The target was a tetratricopeptide repeat protein from Piscirickettsiaceae.

Target sequence: METPTNAISQSVSQQAQAAFVAGDHAEALSLLKQAIETDPNHPTWGLDLARMTFQTGRLAKAKAILASLPKSQRTTHEAKTLSTLFQFSEIIADAPEMNNLKDTLQQNPNHLESLYQLAAYWMLHHQIEKAMDCLLQSIRFDKTDRGGRAQQLLLAIFTLLQDDHPQQINAYRRQLQGILF

Starting binder, a nanobody (VHH), numbered sequentially along its chain: QVQLVESVGGLVQPGDSLRLSCAASGPTSSITLMAWFRQVPGKEREFVSHINSDGGTNYADSVEGRFTISRDSAKRTVYLQMNTLAPEDTAAYYCAALYFLSLFPSRQEEYASWGQGTLVTVSS

Backbone model:
């Protein structure tokens, strides 16, 4: 029996999650789309749809869904988390395979594109220290490469992980500050 | 639905080792990450270790160097080798599966499937 708003949200989101887990990806997306038609201002269903669309391998469509959400939803912590996840995935979409990046860095340890792409791979493999080390190395070598993209990505990682790893993030903030100043 | 079944835990002495397994059945192709959590009665469930599909691993600080997570994809099984056990490792251990790519795999809220839990007791 459906009851509180959070329980109803879990009911639709839980049904979509159950369908997705069962491999019924089209059904999972259809449930969310139908729910959104009944309440376009529901606080989480649009974000759920973007996330599940991403998990089917459709990054461009997932980004379009996120961008289409009302401003109040796009500025949430959850939306910023999805945006950062999409950014990492975009970096590796046309990148060489991870082993090729490692080979390039063995021959040229300061190859800036490879450091940037490998950092994104490490984040998606949940190796946050290795990702941050790659970005710091890139910044140490060239702070301004392509508009300072390595620093921008490192700051996004700091924001993303501050609450989960406060001491580690603070240590890396100090290292970045030592490089920049 | 994916079902996760942990092996039987046990009662052991300090310094002993114990190996837990977690067998996954059902539609497991969508699983992106497997993890172990543990819960001491009266405390919040806490992260122990996770392993992704490529074999990359992470550990909580409290168990790093003593515990090893591994997997056997052919058997759809994840293992937790627990060495140098101490009384503070006494807990119910849970296997969990994550289906969405997440940047927070240490948070229990990210996991959609859970085993029933298995008790490991290390005598004091």
């Amino acid at each position: 029996m459906e009851t509180p708003t959070n329980a109803i949200s879990q009911s639709v989101s839980q049904q979509a999650q159950a369908a997705f887990v069962a491999g019924d990806h089209a059904e999972a997306l259809s449930l969310l789309k139908q729910a959104i038609e009944t309440d376009p201002n529901h606080p989480t269903w649009g974000l759920d749809l973007a996330r599940m669309t991403f998990q089917t391998g459709r990054l461009a469509k997932a980004k379009a869904i996120l961008a289409s959400l009302p401003k109040s939803q796009r500025t949430t912590h959850e939306a910023k988390t999805l945006s950062t996840l999409f950014q990492f995935s975009e970096i590796i979409a046309d990148a060489p395979e991870m082993n090729n990046l490692k080979d390039t860095l063995q021959q040229n340890p300061n190859h800036l594109e490879s450091l940037y792409q490998l950092a994104a791979y490490w984040m998606l493999h949940h190796q946050i220290e290795k990702a941050m080390d790659c970005l710091l190395q890139s910044i140490r070598f060239d702070k301004t490469d392509r508009g300072g993209r390595a620093q921008q990505l490192l700051l996004a990682i700091f924001t993303l992980l501050q609450d989960d790893h406060p001491q580690q993030i603070n240590a890396y903030r100090r290292q970045l500050q030592g490089i920049l100043f | 639905q994916v079902q996760l079944v942990e092996s039987v835990g046990g009662l052991v002495q300090p310094g002993d080792s114990l190996r837990l397994s977690c067998a996954a059945s059902g539609p497991t192709s969508s699983i992106t990450l497997m993890a172990w959590f543990r819960q001491v009665p009266g405390k919040e469930r806490e992260f122990v270790s996770h392993i992704n599909s490529d074999g990359g691993t992470n550990y909580a600080d409290s168990v790093e160097g003593r515990f090893t997570i591994s997997r056997d994809s052919a058997k759809r099984t994840v293992y937790l080798q627990m060495n140098t056990l101490a009384p503070e490792d006494t807990a119910a251990y849970y296997c969990a599966a994550l289906y969405f790519l997440s940047l927070f795999p240490s948070r229990q809220e990210e996991y959609a499937s859970w085993g029933q839990g298995t008790l490991v007791t290390v005598s004091s």

All structures here were predicted, and every binding outcome was computed from them rather than measured.

## Trial 1: Position 54

Substituting D to S at position 54, in the binder's CDR2 loop, was predicted to impair binding. In the starting design, the aspartate lay against the target's H125 and formed a hydrogen bond with it. With serine, the binder could not be placed reliably on the target. Serine is shorter and uncharged, so it may have been a poorer partner for the histidine. The starting design remained the reference, meaning the best design so far.

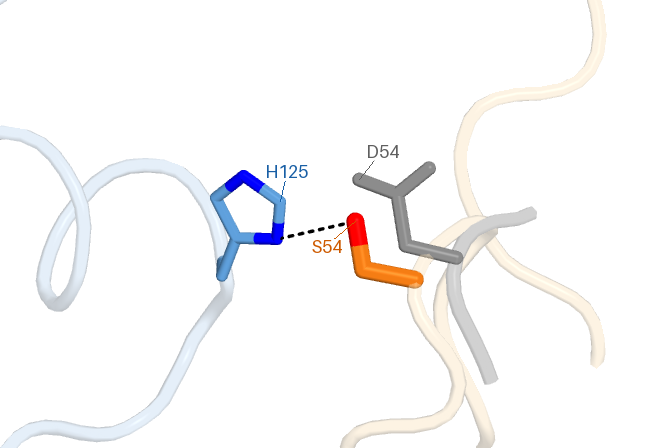
D to S at position 54, with the old side chain in gray, the new one in orange and the target's H125 in blue. Throughout, dashed lines are the polar contacts of just the one model drawn; some don't hold up in repeat predictions, and the text doesn't count them.

## Trial 2: Positions 52 and 101

Combining N to Y at position 52 in CDR2 with L to F at position 101 in CDR3 gave a large predicted loss. The binder's N52 had hydrogen-bonded to the backbone of target H125. Its L101 had rested against target F54, L85 and L124, with a backbone hydrogen bond to Q55.

The variant had no dependable binding geometry. Either new ring might have been hard to accommodate, but their effects could not be separated, and both were dropped.

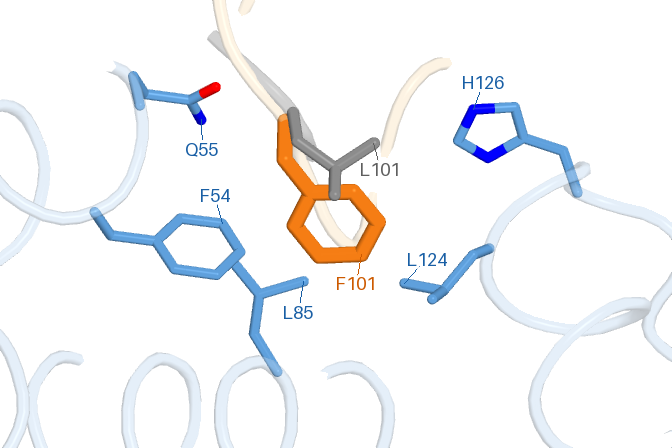
L to F at position 101, with the variant overlaid on the earlier design's pose near target F54, Q55, L85, L124 and H126.

## Trial 3: Position 101

On its own, L to W at position 101 was predicted to improve binding greatly. Tryptophan kept leucine's contacts with target L85 and L124, gave up those with F54 and Q55, and reached T81, M123, H126 and I128. It also formed a hydrogen bond to the backbone of target M123. An indole offers a broad nonpolar face and an NH donor, a combination that probably suited this largely hydrophobic patch with an available backbone carbonyl.

The surrounding interface shifted too. Binder S30 gained a hydrogen bond to target H25, and the backbone of binder Y99 gained one to target Q55. Binder L103 exchanged target F88 for T81, while binder H50 and N58 lost their contacts with target H126. This design became the reference.

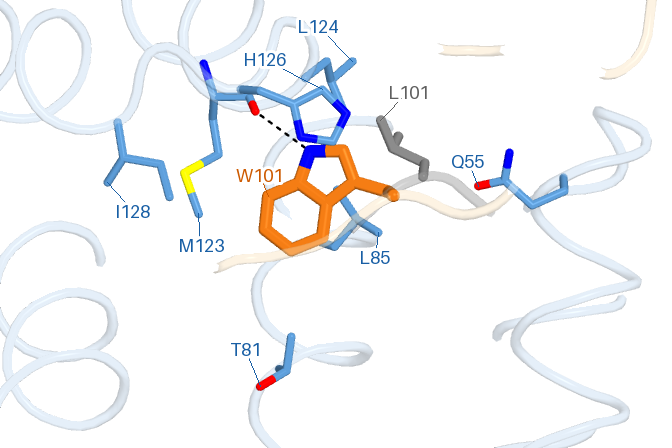
L to W at position 101 among target Q55, T81, L85, M123, L124, H126 and I128.

## Trial 4: Position 104

The predicted effect of F to N at position 104, in CDR3, was negative. Phenylalanine had covered target L161, D164 and H165, whereas asparagine reached only H165, to which it made a hydrogen bond. That polar link apparently did not make up for the surface the ring had buried, so phenylalanine stayed.

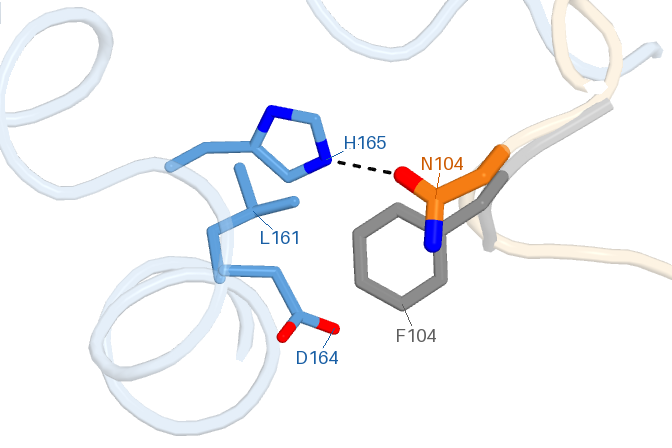
F to N at position 104 beside target L161, D164 and H165.

## Trial 5: Positions 100 and 101

Two CDR3 substitutions, F to S at position 100 and W to L at position 101, were together expected to hurt badly. In the reference, the binder's F100 sat among target Q17, F20, R51, M52 and Q55, while its W101 occupied the patch around target M123.

With both rings gone, the binder's placement became uncertain. Losing so much nonpolar surface was a plausible cause, although this trial could not show how much F100 mattered by itself. Neither substitution was kept.

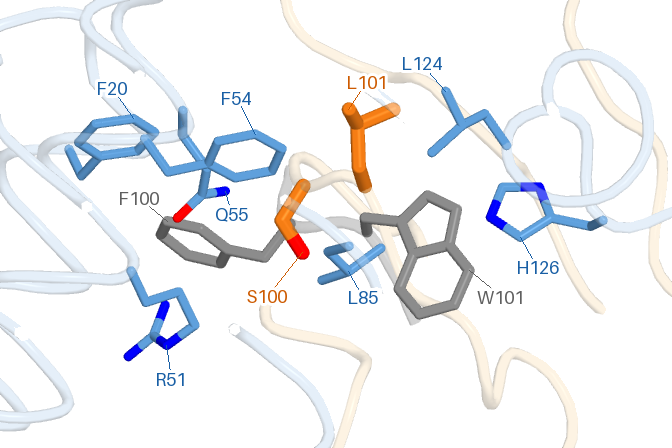
F to S at position 100 and W to L at position 101, with target F20, R51, F54, Q55, L85, L124 and H126.

## Trial 6: Position 101

Changing W to Y at position 101 produced a large predicted loss. Tyrosine touched target F54 and Q55 in place of all the tryptophan's partners, and the hydrogen bond to the M123 backbone disappeared. Elsewhere, some starting contacts returned, including binder N58 with target H126 and binder L103 with target F88, while binder S30 lost its bond to target H25.

An aromatic ring with a hydrogen bond donor was evidently not enough. The site seemed to favor the particular size and geometry of the indole, and W101 was retained.

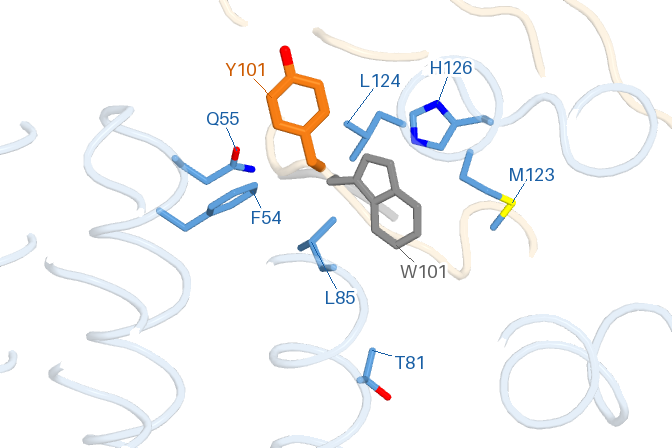
W to Y at position 101, shown with target F54, Q55, T81, L85, M123, L124 and H126.

## Trial 7: Position 52

In CDR2, N to R at position 52 was predicted to impair binding severely. Asparagine had nestled against target H125 and hydrogen-bonded to its backbone. The arginine variant yielded no trustworthy arrangement of the complex and was discarded. A long, charged side chain may not have fitted where a compact amide did. That reading also agreed with the tyrosine in trial 2, though that design carried a second substitution.

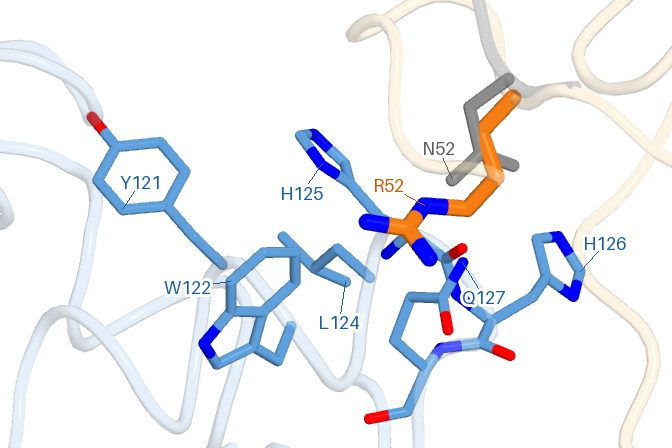
N to R at position 52, superimposed on the earlier design's pose beside target Y121, W122, L124, H125, H126 and Q127.

## Trial 8: Position 103

For L to A at position 103, in CDR3, the predicted effect was strongly negative. Leucine had pressed against target T81, L160 and L161, but alanine only grazed I128 and L161. Trimming the side chain to a methyl group probably left a hydrophobic space unfilled. A new hydrogen bond from binder S30 to the backbone of target F20 did not rescue the design, and the reference stood.

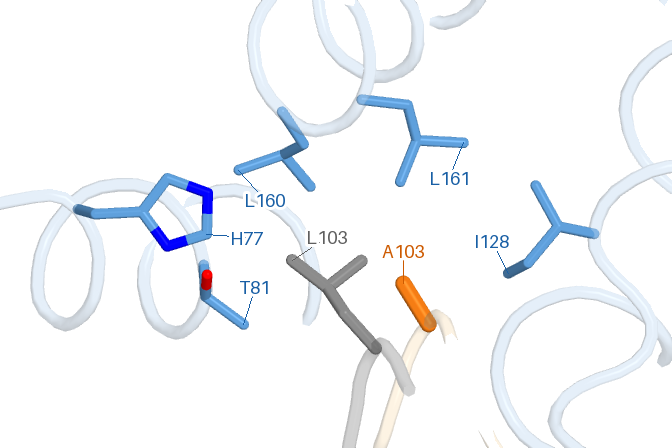
L to A at position 103, surrounded by target H77, T81, I128, L160 and L161.

## Trial 9: Positions 99 and 101

Pairing Y to R at position 99 with W to F at position 101, both in CDR3, was expected to hurt greatly. The binder's Y99 had leaned on target V21 and used its backbone to hydrogen-bond with target Q55. The variant's orientation was too uncertain to assign new contacts.

Arginine put a charge where a ring had met a nonpolar residue, and phenylalanine lacked both the reach and the NH of tryptophan. Either could have contributed, and the pair was dropped.

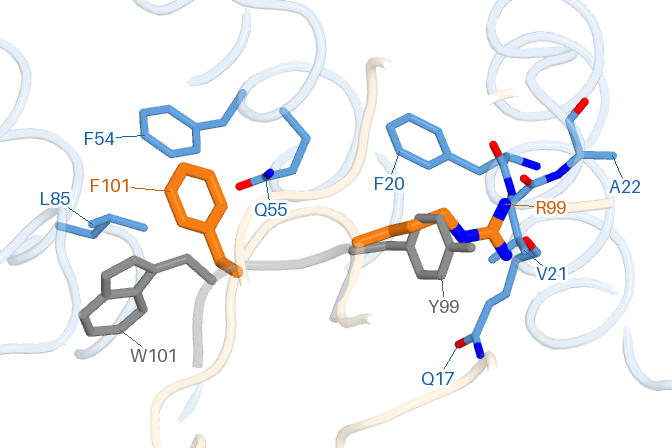
Y to R at position 99 and W to F at position 101, overlaid on the earlier design's pose with target Q17, F20, V21, A22, F54, Q55 and L85.

## Trial 10: Position 27

Substituting P to F at position 27, in CDR1, left predicted binding about the same. Proline touched target A22, and phenylalanine touched both A22 and the adjacent loop residue G23. These very small residues may have offered a large ring little extra surface to bury. The reference kept its proline.

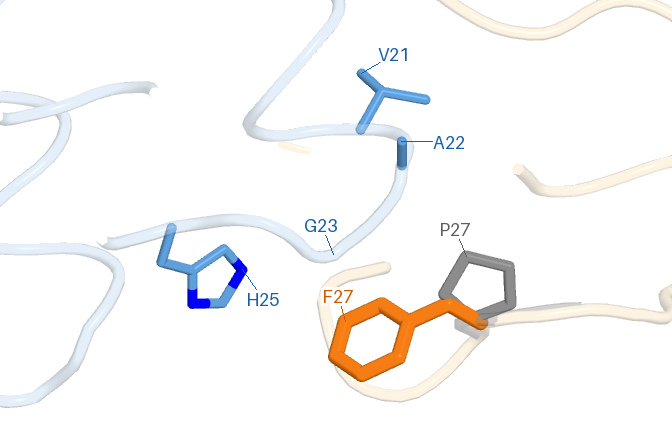
P to F at position 27 near target V21, A22, G23 and H25.

## Trial 11: Position 56

The substitution G to I at position 56, in CDR2, was expected to help. Glycine had made only glancing contact with target Q127. Isoleucine settled against W122, H125 and Q127, suggesting that its branched, nonpolar side chain covered target surface that had gone largely unused.

Nearby, binder N52 stopped packing against target H125 and shifted its hydrogen bond from that residue's backbone to its side chain. Binder L103 traded target T81 for I128. The new reference carried I56 alongside W101.

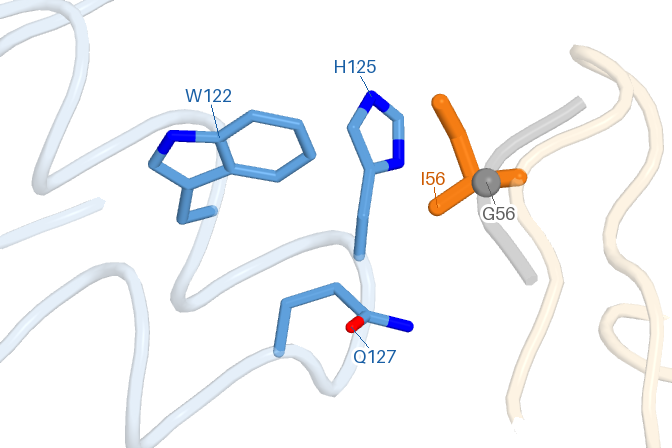
G to I at position 56 next to target W122, H125 and Q127.

## Trial 12: Position 104

Tried on the updated reference, F to N at position 104 again gave a predicted loss. Phenylalanine had lain against target L161 and D164, while asparagine merely brushed H165. Binder W101 also gained contact with target I128 and lost a hydrogen bond to the backbone of target L124. The same outcome in two backgrounds strengthened the case for a large nonpolar side chain here, and F104 stayed.

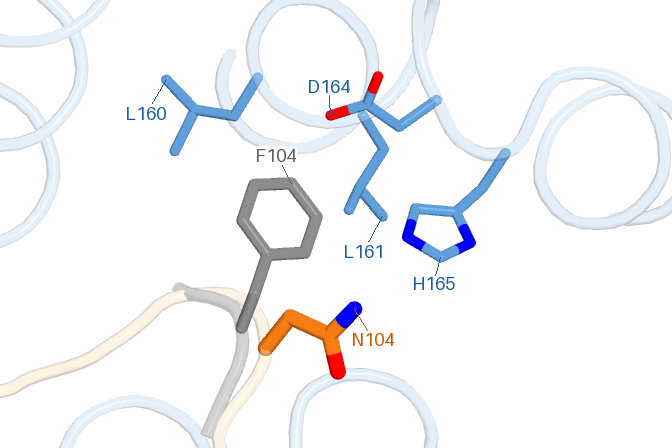
F to N at position 104, with target L160, L161, D164 and H165.

## Trial 13: Position 107

Exchanging R to K at position 107, in CDR3, was predicted to impair binding. Both side chains formed a salt bridge with target D164, so the contacts did not explain the difference. Arginine's flat guanidinium group can meet a carboxylate in ways that lysine's amine cannot, but that was only a possible reason. Arginine was retained.

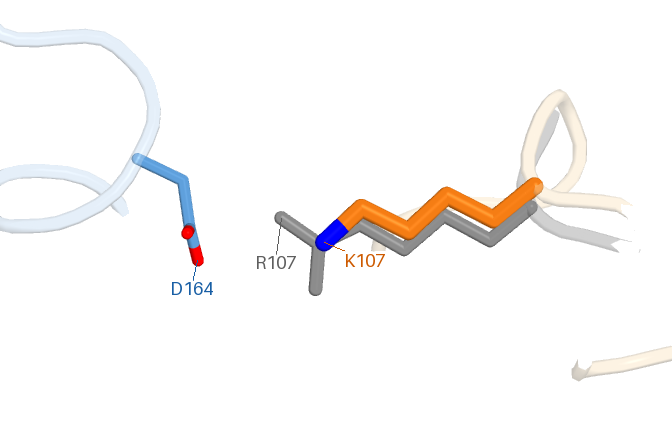
R to K at position 107 opposite target D164.

## Trial 14: Position 112

The predicted effect of A to L at position 112, in CDR3, was roughly neutral. Alanine had scarcely reached target Q17 and V21, and leucine made fuller contact with both. As in trial 10, more contact with this stretch of the target brought no clear benefit, and the substitution was not carried forward.

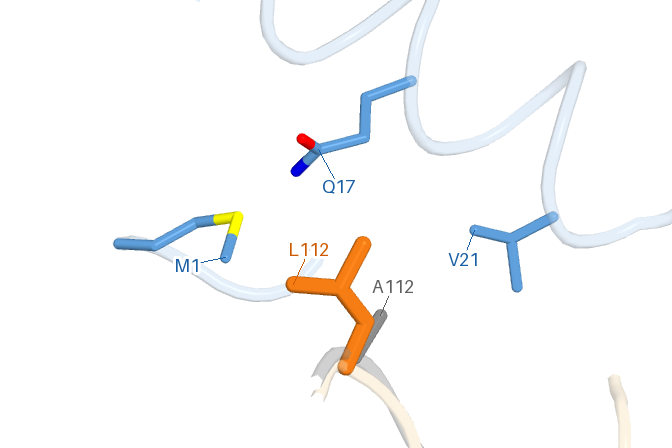
A to L at position 112 alongside target M1, Q17 and V21.

## Trial 15: Positions 33 and 107

Together, L to I at position 33 in CDR1 and R to G at position 107 in CDR3 led to a large predicted loss. The leucine had contacted target H126, and the arginine had paired with target D164. No reliable binding mode emerged for the variant.

Glycine could not form the salt bridge and may have loosened the loop, while isoleucine's branching near the backbone may have altered the fit at H126. Their shares of the loss were unknown, and neither was kept.

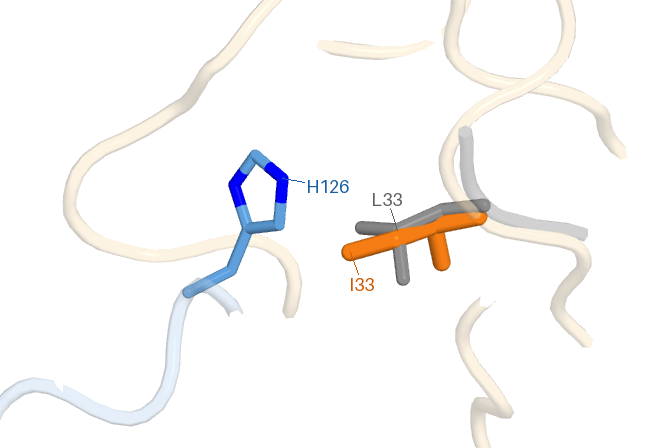
L to I at position 33 beside target H126.

## Trial 16: Positions 54 and 103

The combination of D to E at position 54 in CDR2 and L to W at position 103 in CDR3 was predicted to improve binding. By this stage the aspartate made only marginal contact with target H125, and glutamate did likewise.

Tryptophan preserved leucine's contacts with target I128, L160 and L161, added T81, M123 and I157, and hydrogen-bonded to T81. Elsewhere, binder P27 reached target G23, and binder W101 picked up target I128 while losing its bond to the L124 backbone.

Fuller occupation of a hydrophobic site would fit both this result and the predicted loss with alanine in trial 8. However, neither substitution was tried alone, so the credit belonged to the pair. Both entered the reference.

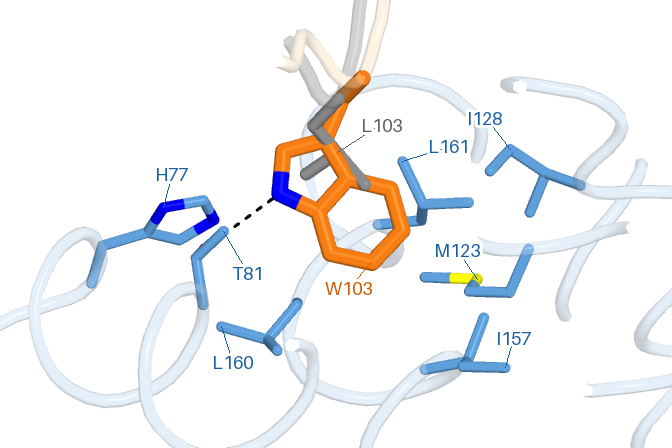
L to W at position 103 among target H77, T81, M123, I128, I157, L160 and L161.

## Trial 17: Position 101

Reverting W to L at position 101 had a strongly negative predicted effect. Tryptophan had been contacting target T81, L85, M123, L124, H126 and I128, with its hydrogen bond to the M123 backbone intact. With leucine, the binder's position could no longer be modelled with any certainty.

The contacts did not reveal why leucine had allowed a defined pose in the starting design but not here. Still, this single substitution mirrored trial 3 and suggested that the later changes had not made W101 dispensable. The reference was unchanged.

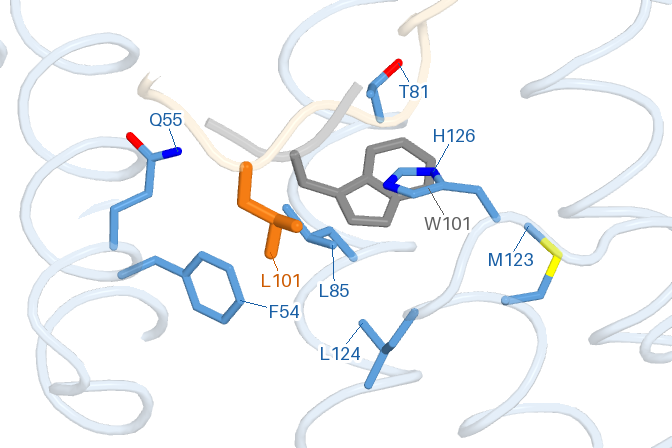
W to L at position 101, with target F54, Q55, T81, L85, M123, L124 and H126.

## The final design

The best design overall came from trial 16: QVQLVESVGGLVQPGDSLRLSCAASGPTSSITLMAWFRQVPGKEREFVSHINSEGITNYADSVEGRFTISRDSAKRTVYLQMNTLAPEDTAAYYCAALYFWSWFPSRQEEYASWGQGTLVTVSS

It carried D to E at position 54, G to I at position 56, L to W at position 101 and L to W at position 103. Its interface was modelled with confidence, and it represented a large predicted gain over the start.

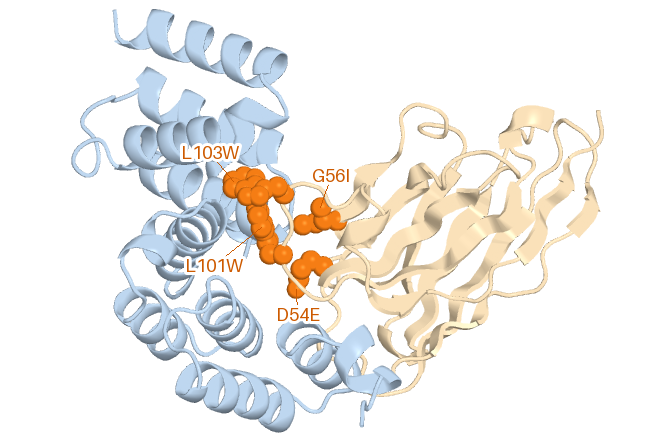
The whole final complex, with the target in pale blue, the binder in pale orange and the side chains that differ from the start as orange spheres.

## What the predictions favored

Above all, the predictions favored large hydrophobic CDR3 side chains against the target's helices. Tryptophan at binder position 101 had the clearest support, spanning the surface from target T81 to I128 and bonding to the M123 backbone. Binder position 103 needed nonpolar bulk near target L160 and L161, with tryptophan favored when introduced together with binder E54. At position 104, phenylalanine was preferred to a small amide. Binder Y99 and F100 contacted the region around target V21 and Q55, although neither was tested alone.

Around that core, the predictions favored isoleucine at binder position 56 against target W122, H125 and Q127, and arginine at position 107 opposite target D164. Near target H125, they supported a compact asparagine at binder position 52 and, more tentatively, an acidic residue at 54.

The substitutions to avoid were leucine or tyrosine at binder position 101, alanine at 103 and arginine at 52, all large predicted losses. Serine at 54, asparagine at 104 and lysine at 107 were also expected to hurt, while extra bulk at 27 or 112 added contact without a clear predicted gain.